# Designing a minibinder against a lipocalin-like protein

The target is a lipocalin-like domain-containing protein from Capnocytophaga canimorsus.

Target sequence: MRRTIFIFLLLIGVISCGKNDNNADTSNPLIGIWQLEEEIEQGKVVGKSQRCFYLRTLTCSENTIIRRSYSSSCELNTVVFNYKFKNNTIEVVNEKGETIKAMNFTLEGNKLTFNNTVKGEDGSDVILISVYRKVDKLPIP

Starting binder: KNYTFTLDDLIKIAEEALKAFRGGSPNAKRVGNIFYFRKDGFEYTVFLDDDDKPIDVFPQALPQ

Computed backbone of the complex, before any changes:
């Protein structure tokens, strides 16, 4: 059995906000570049031994998220998601604009955290946490 | 080398992985809620929800 670097999942999480003031809300707080800071599997920090760990990023525009991941040989794999950010939720959409899933996340200033529960290879529940920090530029390889 | 995938590309790959597994292909292996699917020099790690619906796919180039 080969050890594989575990890849996080995105599950539905909705945080309801009682405020509905939109005078400053044309801005989307997700817009920016988010660098992976920490990845936690079953309570243990994982992945930091990989040479390209710090190059993993999310780049969010108004309606797209670009996820940069890297193979074990540090080859870049880019995935482009379309999304909507409304009412403090992130909804991933397909090319037709149909919502496929909502993402389970927290956003606190410059810290973006995804929290997912999946079944591991042995069938146990595994909590996957990915912590991103907002940065001013893409990290350079 | 850079590889770019859209979400729709990955959804199609995940559907192909499920079909290959149901058909008994040696290129599709399931462990719990994770599929490993090999195609065209990549291994795709496919995460499933509790209803066996794909919720994320990560491509990884296989060693040469």
């Amino acid at each position: 059995m080969r050890r594989t670097i575990f890849i996080f999942l995105l599950l539905i999480g909705v945080i309801s906000c009682g405020k509905n003031d939109n005078n400053a809300d044309t801005s989307n707080p997700l817009i920016g570049i988010w660098q992976l800071e920490e990845e936690i599997e079953q309570g243990k920090v994982v992945g930091k031994s990989q040479r390209c760990f710090y190059l993993r990023t999310l780049t969010c525009s108004e309606n797209t998220i670009i996820r940069r991941s890297y193979s074990s040989s540090c080859e870049l794999n880019t995935v482009v998601f379309n999304y909507k950010f409304k009412n403090n939720t992130i909804e991933v959409v397909n090319e037709k604009g149909e919502t496929i899933k909502a993402m389970n996340f927290t956003l606190e200033g410059n810290k973006l955290t995804f929290n997912n529960t999946v079944k591991g290879e042995d069938g146990s529940d595994v909590i996957l946490i990915s912590v991103y920090r907002k940065v001013d530029k893409l990290p350079i390889p | 080398k850079n590889y770019t995938f859209t979400l729709d590309d990955l959804i199609k790959i995940a559907e192909e992985a499920l079909k290959a597994f149901r058909g008994g292909s040696p290129n599709a292996k399931r462990v719990g809620n994770i599929f490993y699917f090999r195609k065209d020099g990549f291994e795709y790690t496919v995460f499933l929800d509790d209803d066996d619906k794909p919720i994320d796919v990560f491509p990884q180039a296989l060693p040469q």

All structures and binding effects here are computed rather than measured, and would need confirming by experiment.

## The binder's later strands

In this binder, Phe47→Val is predicted to reduce binding. Position 47 lies in the fourth strand, where valine offers less hydrophobic surface than phenylalanine. Neither version can be placed reliably on the target, however, so contacts cannot explain the difference. The starting sequence remains the baseline, the best design so far.

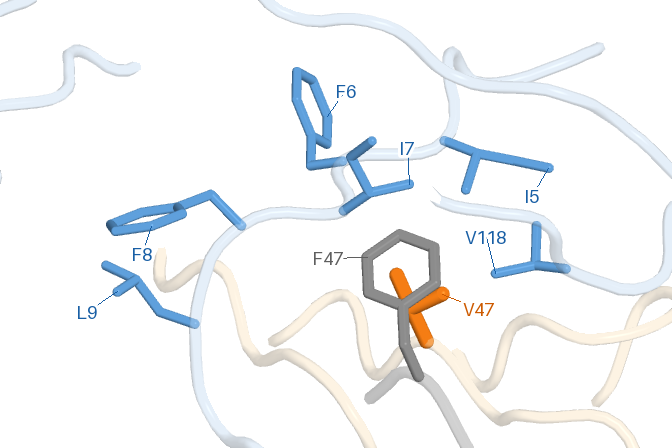
Phe47→Val, with the old side chain in gray, the new one in orange, and target residues including Phe8, Leu9 and Val118 in blue. The close-ups each come from a single predicted structure, whose polar contacts are dashed; some don't hold up in repeat predictions, and the text doesn't count them.

Against the baseline, Asp56→Glu gives weaker predicted binding. This fifth-strand replacement keeps the negative charge and extends its reach by one carbon. Again there is no dependable complex to interpret, and aspartate stays.

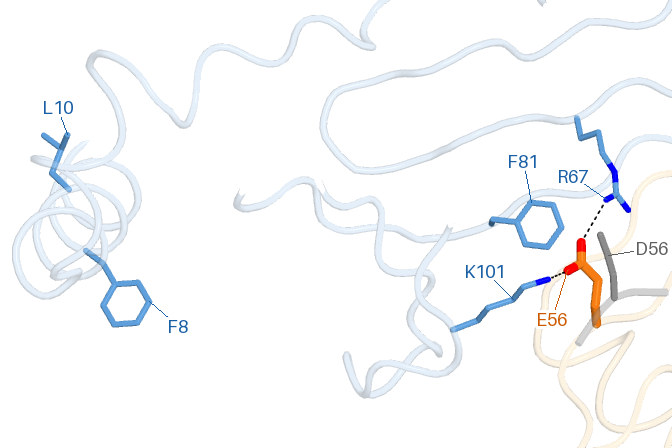
Asp56→Glu, shown with target residues including Arg67, Phe81 and Lys101.

The predicted effect of Asn33→Gln + Phe35→Leu + Phe58→His is that modelled binding gets stronger. The binder now takes up a well-defined position. Its loop residue Gln33 rests against target Lys119 and hydrogen-bonds to that residue's backbone. In the fifth strand, His58 lies against target Arg67 and hydrogen-bonds to the backbone of target Phe8, something a phenylalanine ring cannot do. Leu35, in the third strand, makes no lasting contact. The hydrogen bonds plausibly help fix the binder's position, but no single replacement can take the credit. All three enter the baseline.

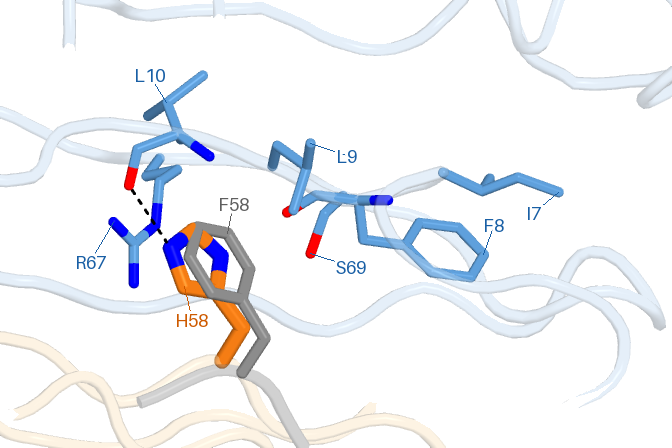
Phe58→His, shown with target residues including Phe8, Leu9 and Arg67.

Put simply, Ala20→Leu + Gln60→Ser is expected to make the binder stick far more tightly. Local contacts explain little: position 20, in the first helix, has no persistent contact before or after, and fifth-strand Ser60 only grazes target Ser71 and Asn77, as glutamine did along with Tyr70 and Ser72.

Elsewhere, binder Asp8 gains contact with target Asn94 and a hydrogen bond to the backbone of Glu95. Binder Ile55 trades a backbone hydrogen bond to target Lys101 for packing against Ile100, and binder Tyr3 leaves target Glu75. The pair may subtly alter how the binder sits. Both replacements are kept.

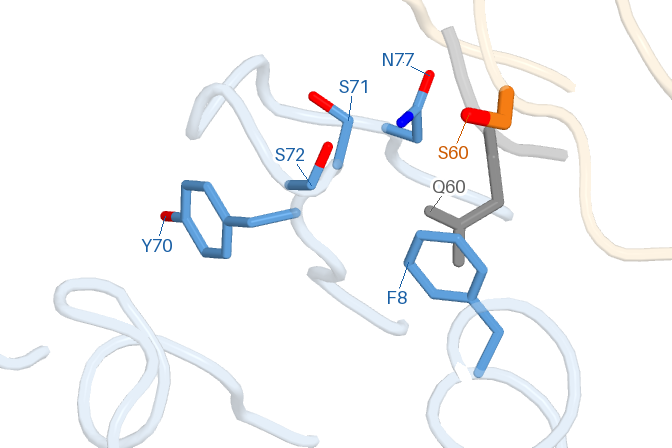
Gln60→Ser, shown with target residues including Tyr70, Ser71, Ser72 and Asn77.

## Around target Arg67 and Lys101

The Leu7→Lys + Asp56→Ser variant shows greatly reduced predicted binding. In the baseline, Leu7 begins the first helix, touching target Phe81 and sharing a backbone hydrogen bond with target Val80. Binder Asp56 forms salt bridges with target Arg67 and Lys101. The variant has no reliable placement. Putting charge on a hydrophobic contact and removing the salt bridges are both plausible causes, and neither replacement is kept.

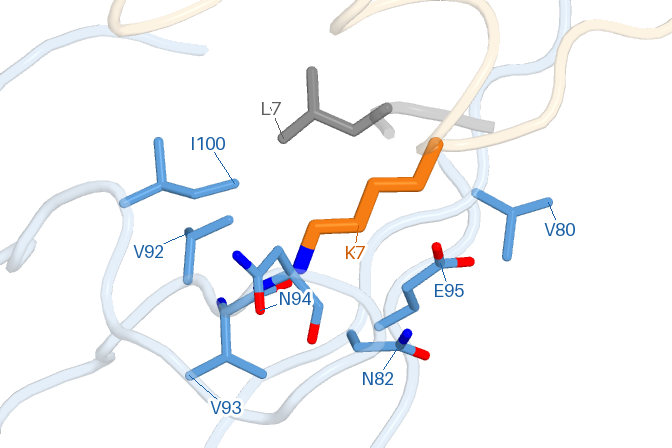
Leu7→Lys, with the variant overlaid on the earlier design's pose near target Val80, Val92 and Ile100.

For Asp56→Phe + His58→Leu, computed binding is much lower. The binder gives up both its salt-bridging acid and the histidine that, in this baseline, hydrogen-bonds to target Arg67, and it no longer docks convincingly. Nonpolar side chains are probably poor partners for this positively charged patch. The baseline stands.

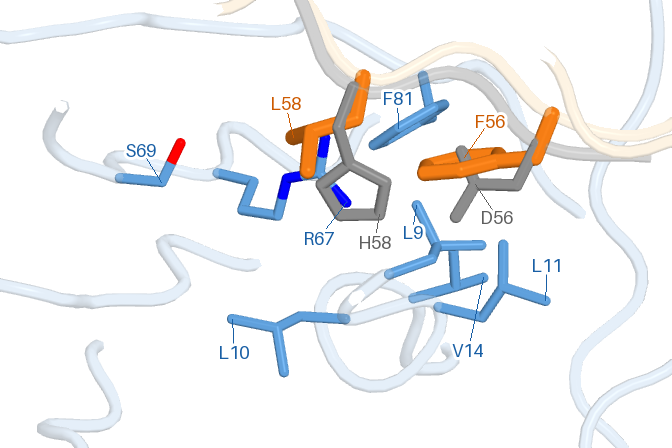
Asp56→Phe + His58→Leu, shown with target residues including Leu9, Leu10 and Arg67.

In this binder, Val31→Glu + Asp56→Val + His58→Gln sharply reduces predicted binding. No clear bound arrangement remains. Glutamine can still form hydrogen bonds, but the charge at position 56 is gone, and second-strand Val31, which touched target Glu121, becomes an acid that could repel it. The variant is dropped. Losing Asp56 is common to these three setbacks, though none tests that loss alone.

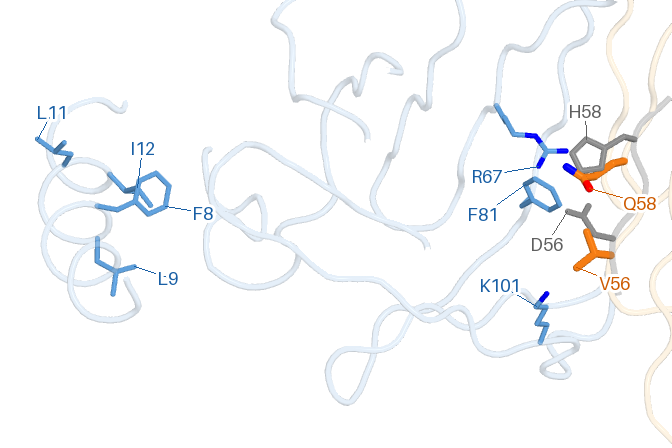
Asp56→Val + His58→Gln, shown with target residues including Phe8, Arg67 and Lys101.

## The binder's first strand and helix

Compared with the baseline, Asp8→Lys is modelled as binding far more weakly. This is a useful warning, because binder Asp8 sits near the like charge of target Glu95, so reversing its charge looks attractive. Yet aspartate fits against target Asn94 and Glu95 and hydrogen-bonds to the latter's backbone, whereas lysine merely brushes Glu95. Binder Ile55 also loses target Ile100, and binder Asp56 loses its bridge to target Lys101 while gaining contact with Leu10. The short side chain's fit seems to outweigh the repulsion, and Asp8 stays.

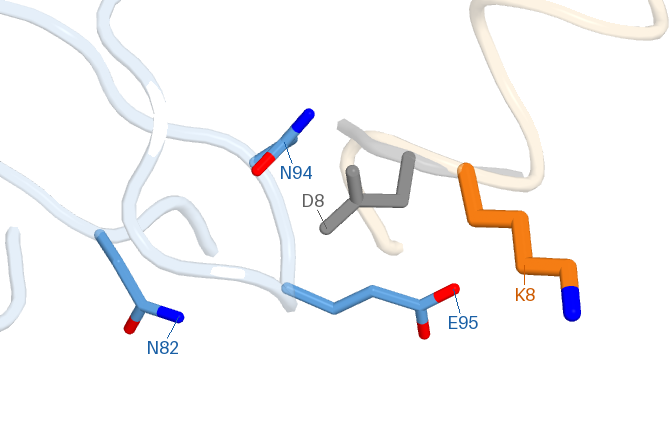
Asp8→Lys, shown with target Asn82, Asn94 and Glu95.

The expected effect of Phe5→Leu is much weaker binding. Binder Phe5, in the first strand, pairs its backbone with target Thr78 and Val80, and the variant lacks a trustworthy placement. Leucine has the same backbone groups, so those bonds alone do not explain the loss. Perhaps the ring helps hold the strand in shape. Phe5 is retained.

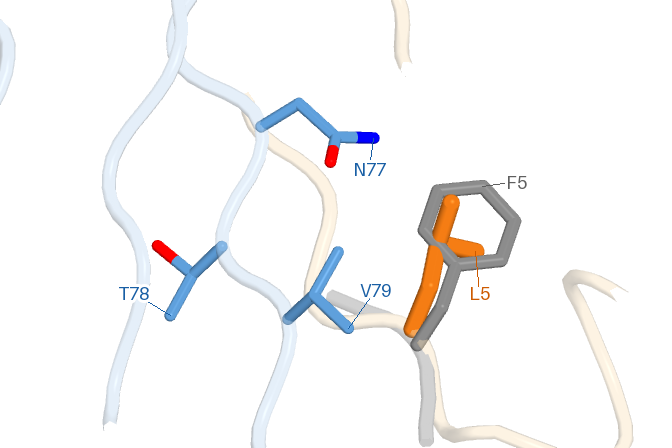
Phe5→Leu, shown with target Asn77, Thr78 and Val79.

Put simply, Leu7→Val + Gln33→Val makes the modelled binder stick far less tightly. Binder Val7 preserves leucine's contacts with target Val80 and Phe81, but Val33 loses its hold on target Lys119. The binder shifts, and its Ile55 parts from target Ile100. Valine branches close to the backbone and may disfavor the loop shape needed for pairing, though a smaller residue 7 could also contribute. Neither is adopted.

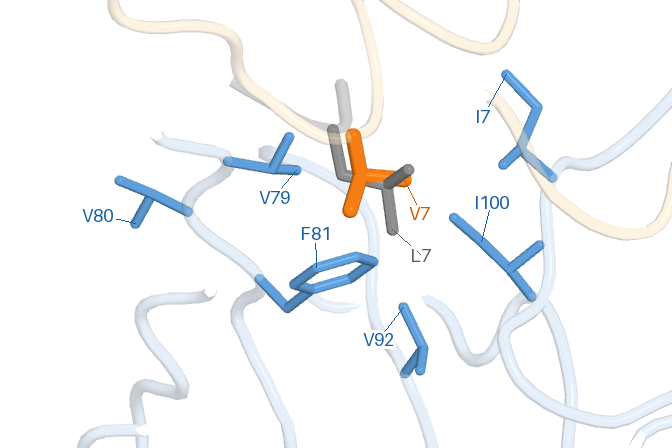
Leu7→Val, shown with target residues including Val80, Phe81 and Ile100.

The Thr6→Arg variant shows improved predicted binding. Threonine, in the binder's first strand, only skims target Val79 and Val80, while the longer, positive arginine forms a salt bridge with target Glu95. That bridge is the probable source of the gain, and unlike lysine at position 8, it supplies a countercharge while leaving binder Asp8 in place. Arg6 joins the baseline.

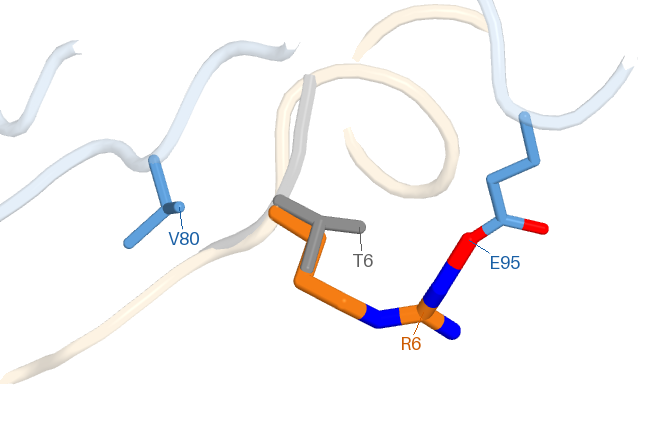
Thr6→Arg, shown with target Val80 and Glu95.

For Lys1→Gly + Leu7→Tyr + Thr45→Tyr, predicted binding is far lower. The contacts do not show why. Binder Tyr7 keeps leucine's partners and adds target Val79 and Val92, while binder Pro59 gains a backbone hydrogen bond to target Asn77. Position 1 remains peripheral, and fourth-strand position 45 still makes no steady contact. Tyrosine may be too bulky or polar for the hydrophobic site at position 7, but this is not isolated. The baseline is unchanged.

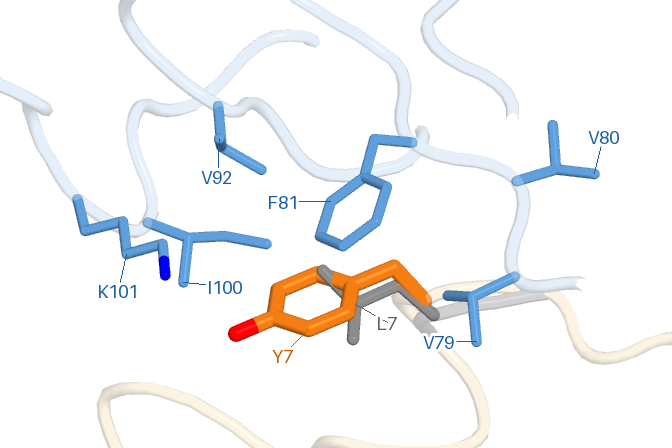
Leu7→Tyr, shown with target residues including Val79, Phe81 and Val92.

In this binder, Lys1→His + Asp8→Glu + His58→Val is predicted to reduce binding. Position 1 still only brushes target Glu75 and Leu76. Binder Glu8 keeps the hydrogen bond to target Glu95 but loses Asn94. Binder Val58 touches target Ile7, giving up histidine's hydrogen bonds to target Arg67 and the backbones of Phe8 and Leu9. These losses may outweigh a restored backbone bond between binder Ile55 and target Lys101. The variant is set aside.

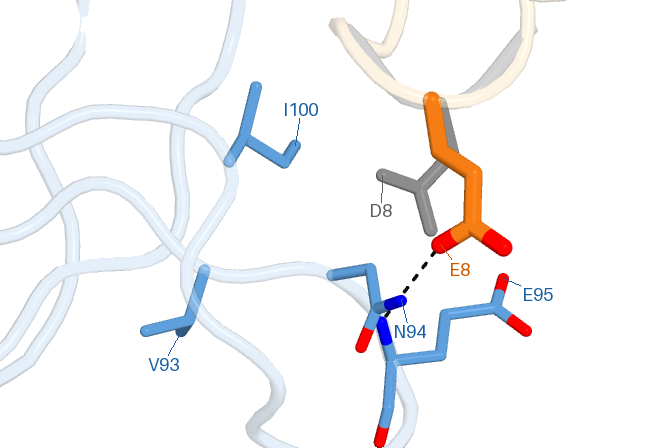
Asp8→Glu, shown with target Val93, Asn94, Glu95 and Ile100.

## Around target Asn77 and Val79

Against the baseline, Thr45→Ile + Pro59→Ile gives roughly equivalent predicted binding. Binder position 45 stays out of contact. Fifth-strand Pro59 rests on target Val79, whereas isoleucine only lightly meets Val79 and Asn77. New packing of binder Leu62 against target Glu75 and Asn77 may compensate. With no clear gain, the baseline stays.

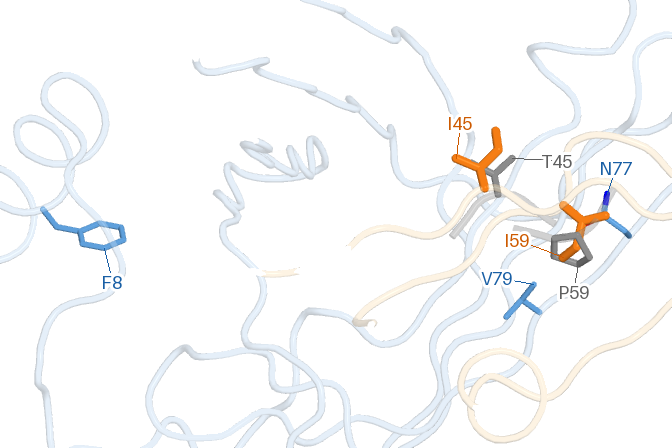
Thr45→Ile + Pro59→Ile, shown with target Phe8, Asn77 and Val79.

The predicted effect of Pro59→Glu is that binding gets far weaker. The binder can no longer be positioned with confidence. Since isoleucine is tolerated in the previous variant, the trouble is more plausibly a charge beside hydrophobic target Val79 than the loss of proline's ring. Proline is kept.

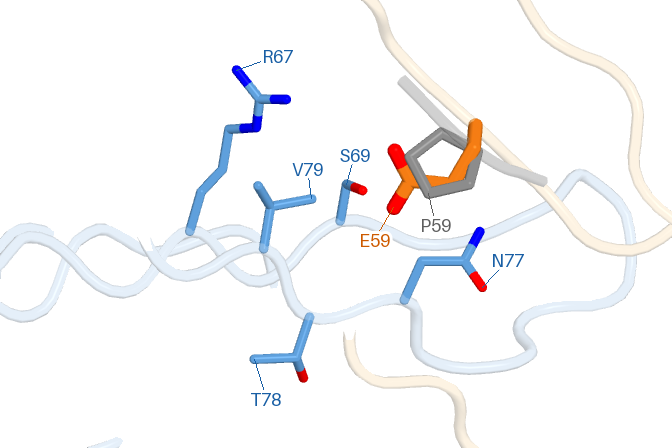
Pro59→Glu, shown with target residues including Arg67, Asn77 and Val79.

Put simply, Val31→Ile + Tyr36→Ile + Pro59→Arg is predicted to make the binder stick much less tightly. Binder Ile31 still touches target Glu121, and third-strand position 36 has no stable contact either way. Binder Arg59 exchanges packing on target Val79 for a backbone hydrogen bond to Asn77, and the binder moves. This fits a preference for nonpolar residues at position 59, although replacing Tyr36 could also disturb the fold. None of these is carried forward.

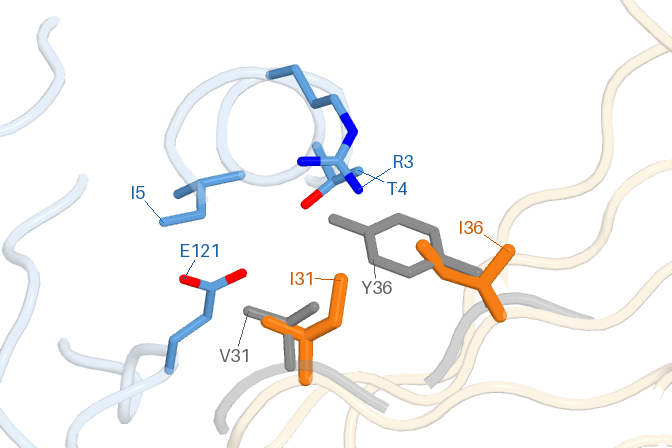
Val31→Ile + Tyr36→Ile, shown with target Arg3, Thr4, Ile5 and Glu121.

## The whole interface

The best design carries Thr6→Arg + Ala20→Leu + Asn33→Gln + Phe35→Leu + Phe58→His + Gln60→Ser. Its interface is confidently modelled, and its predicted binding is far better than at the start.

Final binder: KNYTFRLDDLIKIAEEALKLFRGGSPNAKRVGQILYFRKDGFEYTVFLDDDDKPIDVHPSALPQ

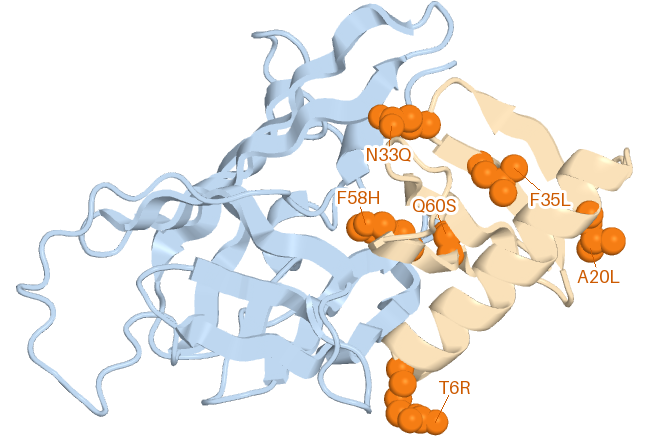
The final complex, with the target in pale blue, the binder in pale orange and side chains that differ from the start as orange spheres.

The predictions favor a binder whose backbone at Tyr3, Phe5 and Leu7 pairs with the target strand at Leu76, Thr78 and Val80, with another backbone anchor from binder Gln33 to target Lys119. They prefer phenylalanine to leucine at position 5, and appear to favor leucine at 7 against target Phe81 and a nonpolar residue at 59 against target Val79. Binder Phe47 adds hydrophobic contact with target Leu9 and Val118, as binder Ile55 does with target Ile100.

Among polar groups, they favor aspartate at 56 for target Arg67 and Lys101, a hydrogen-bonding histidine at 58, and arginine at 6 together with aspartate at 8 for target Glu95. Binder Leu20 and Ser60 are favored as a pair despite making little direct contact. The predictions argue against lysine at 8 and glutamate at 59 and, less certainly because those replacements come in groups, against removing the polar side chains at 33, 56 and 58 or changing the size or charge of residue 7.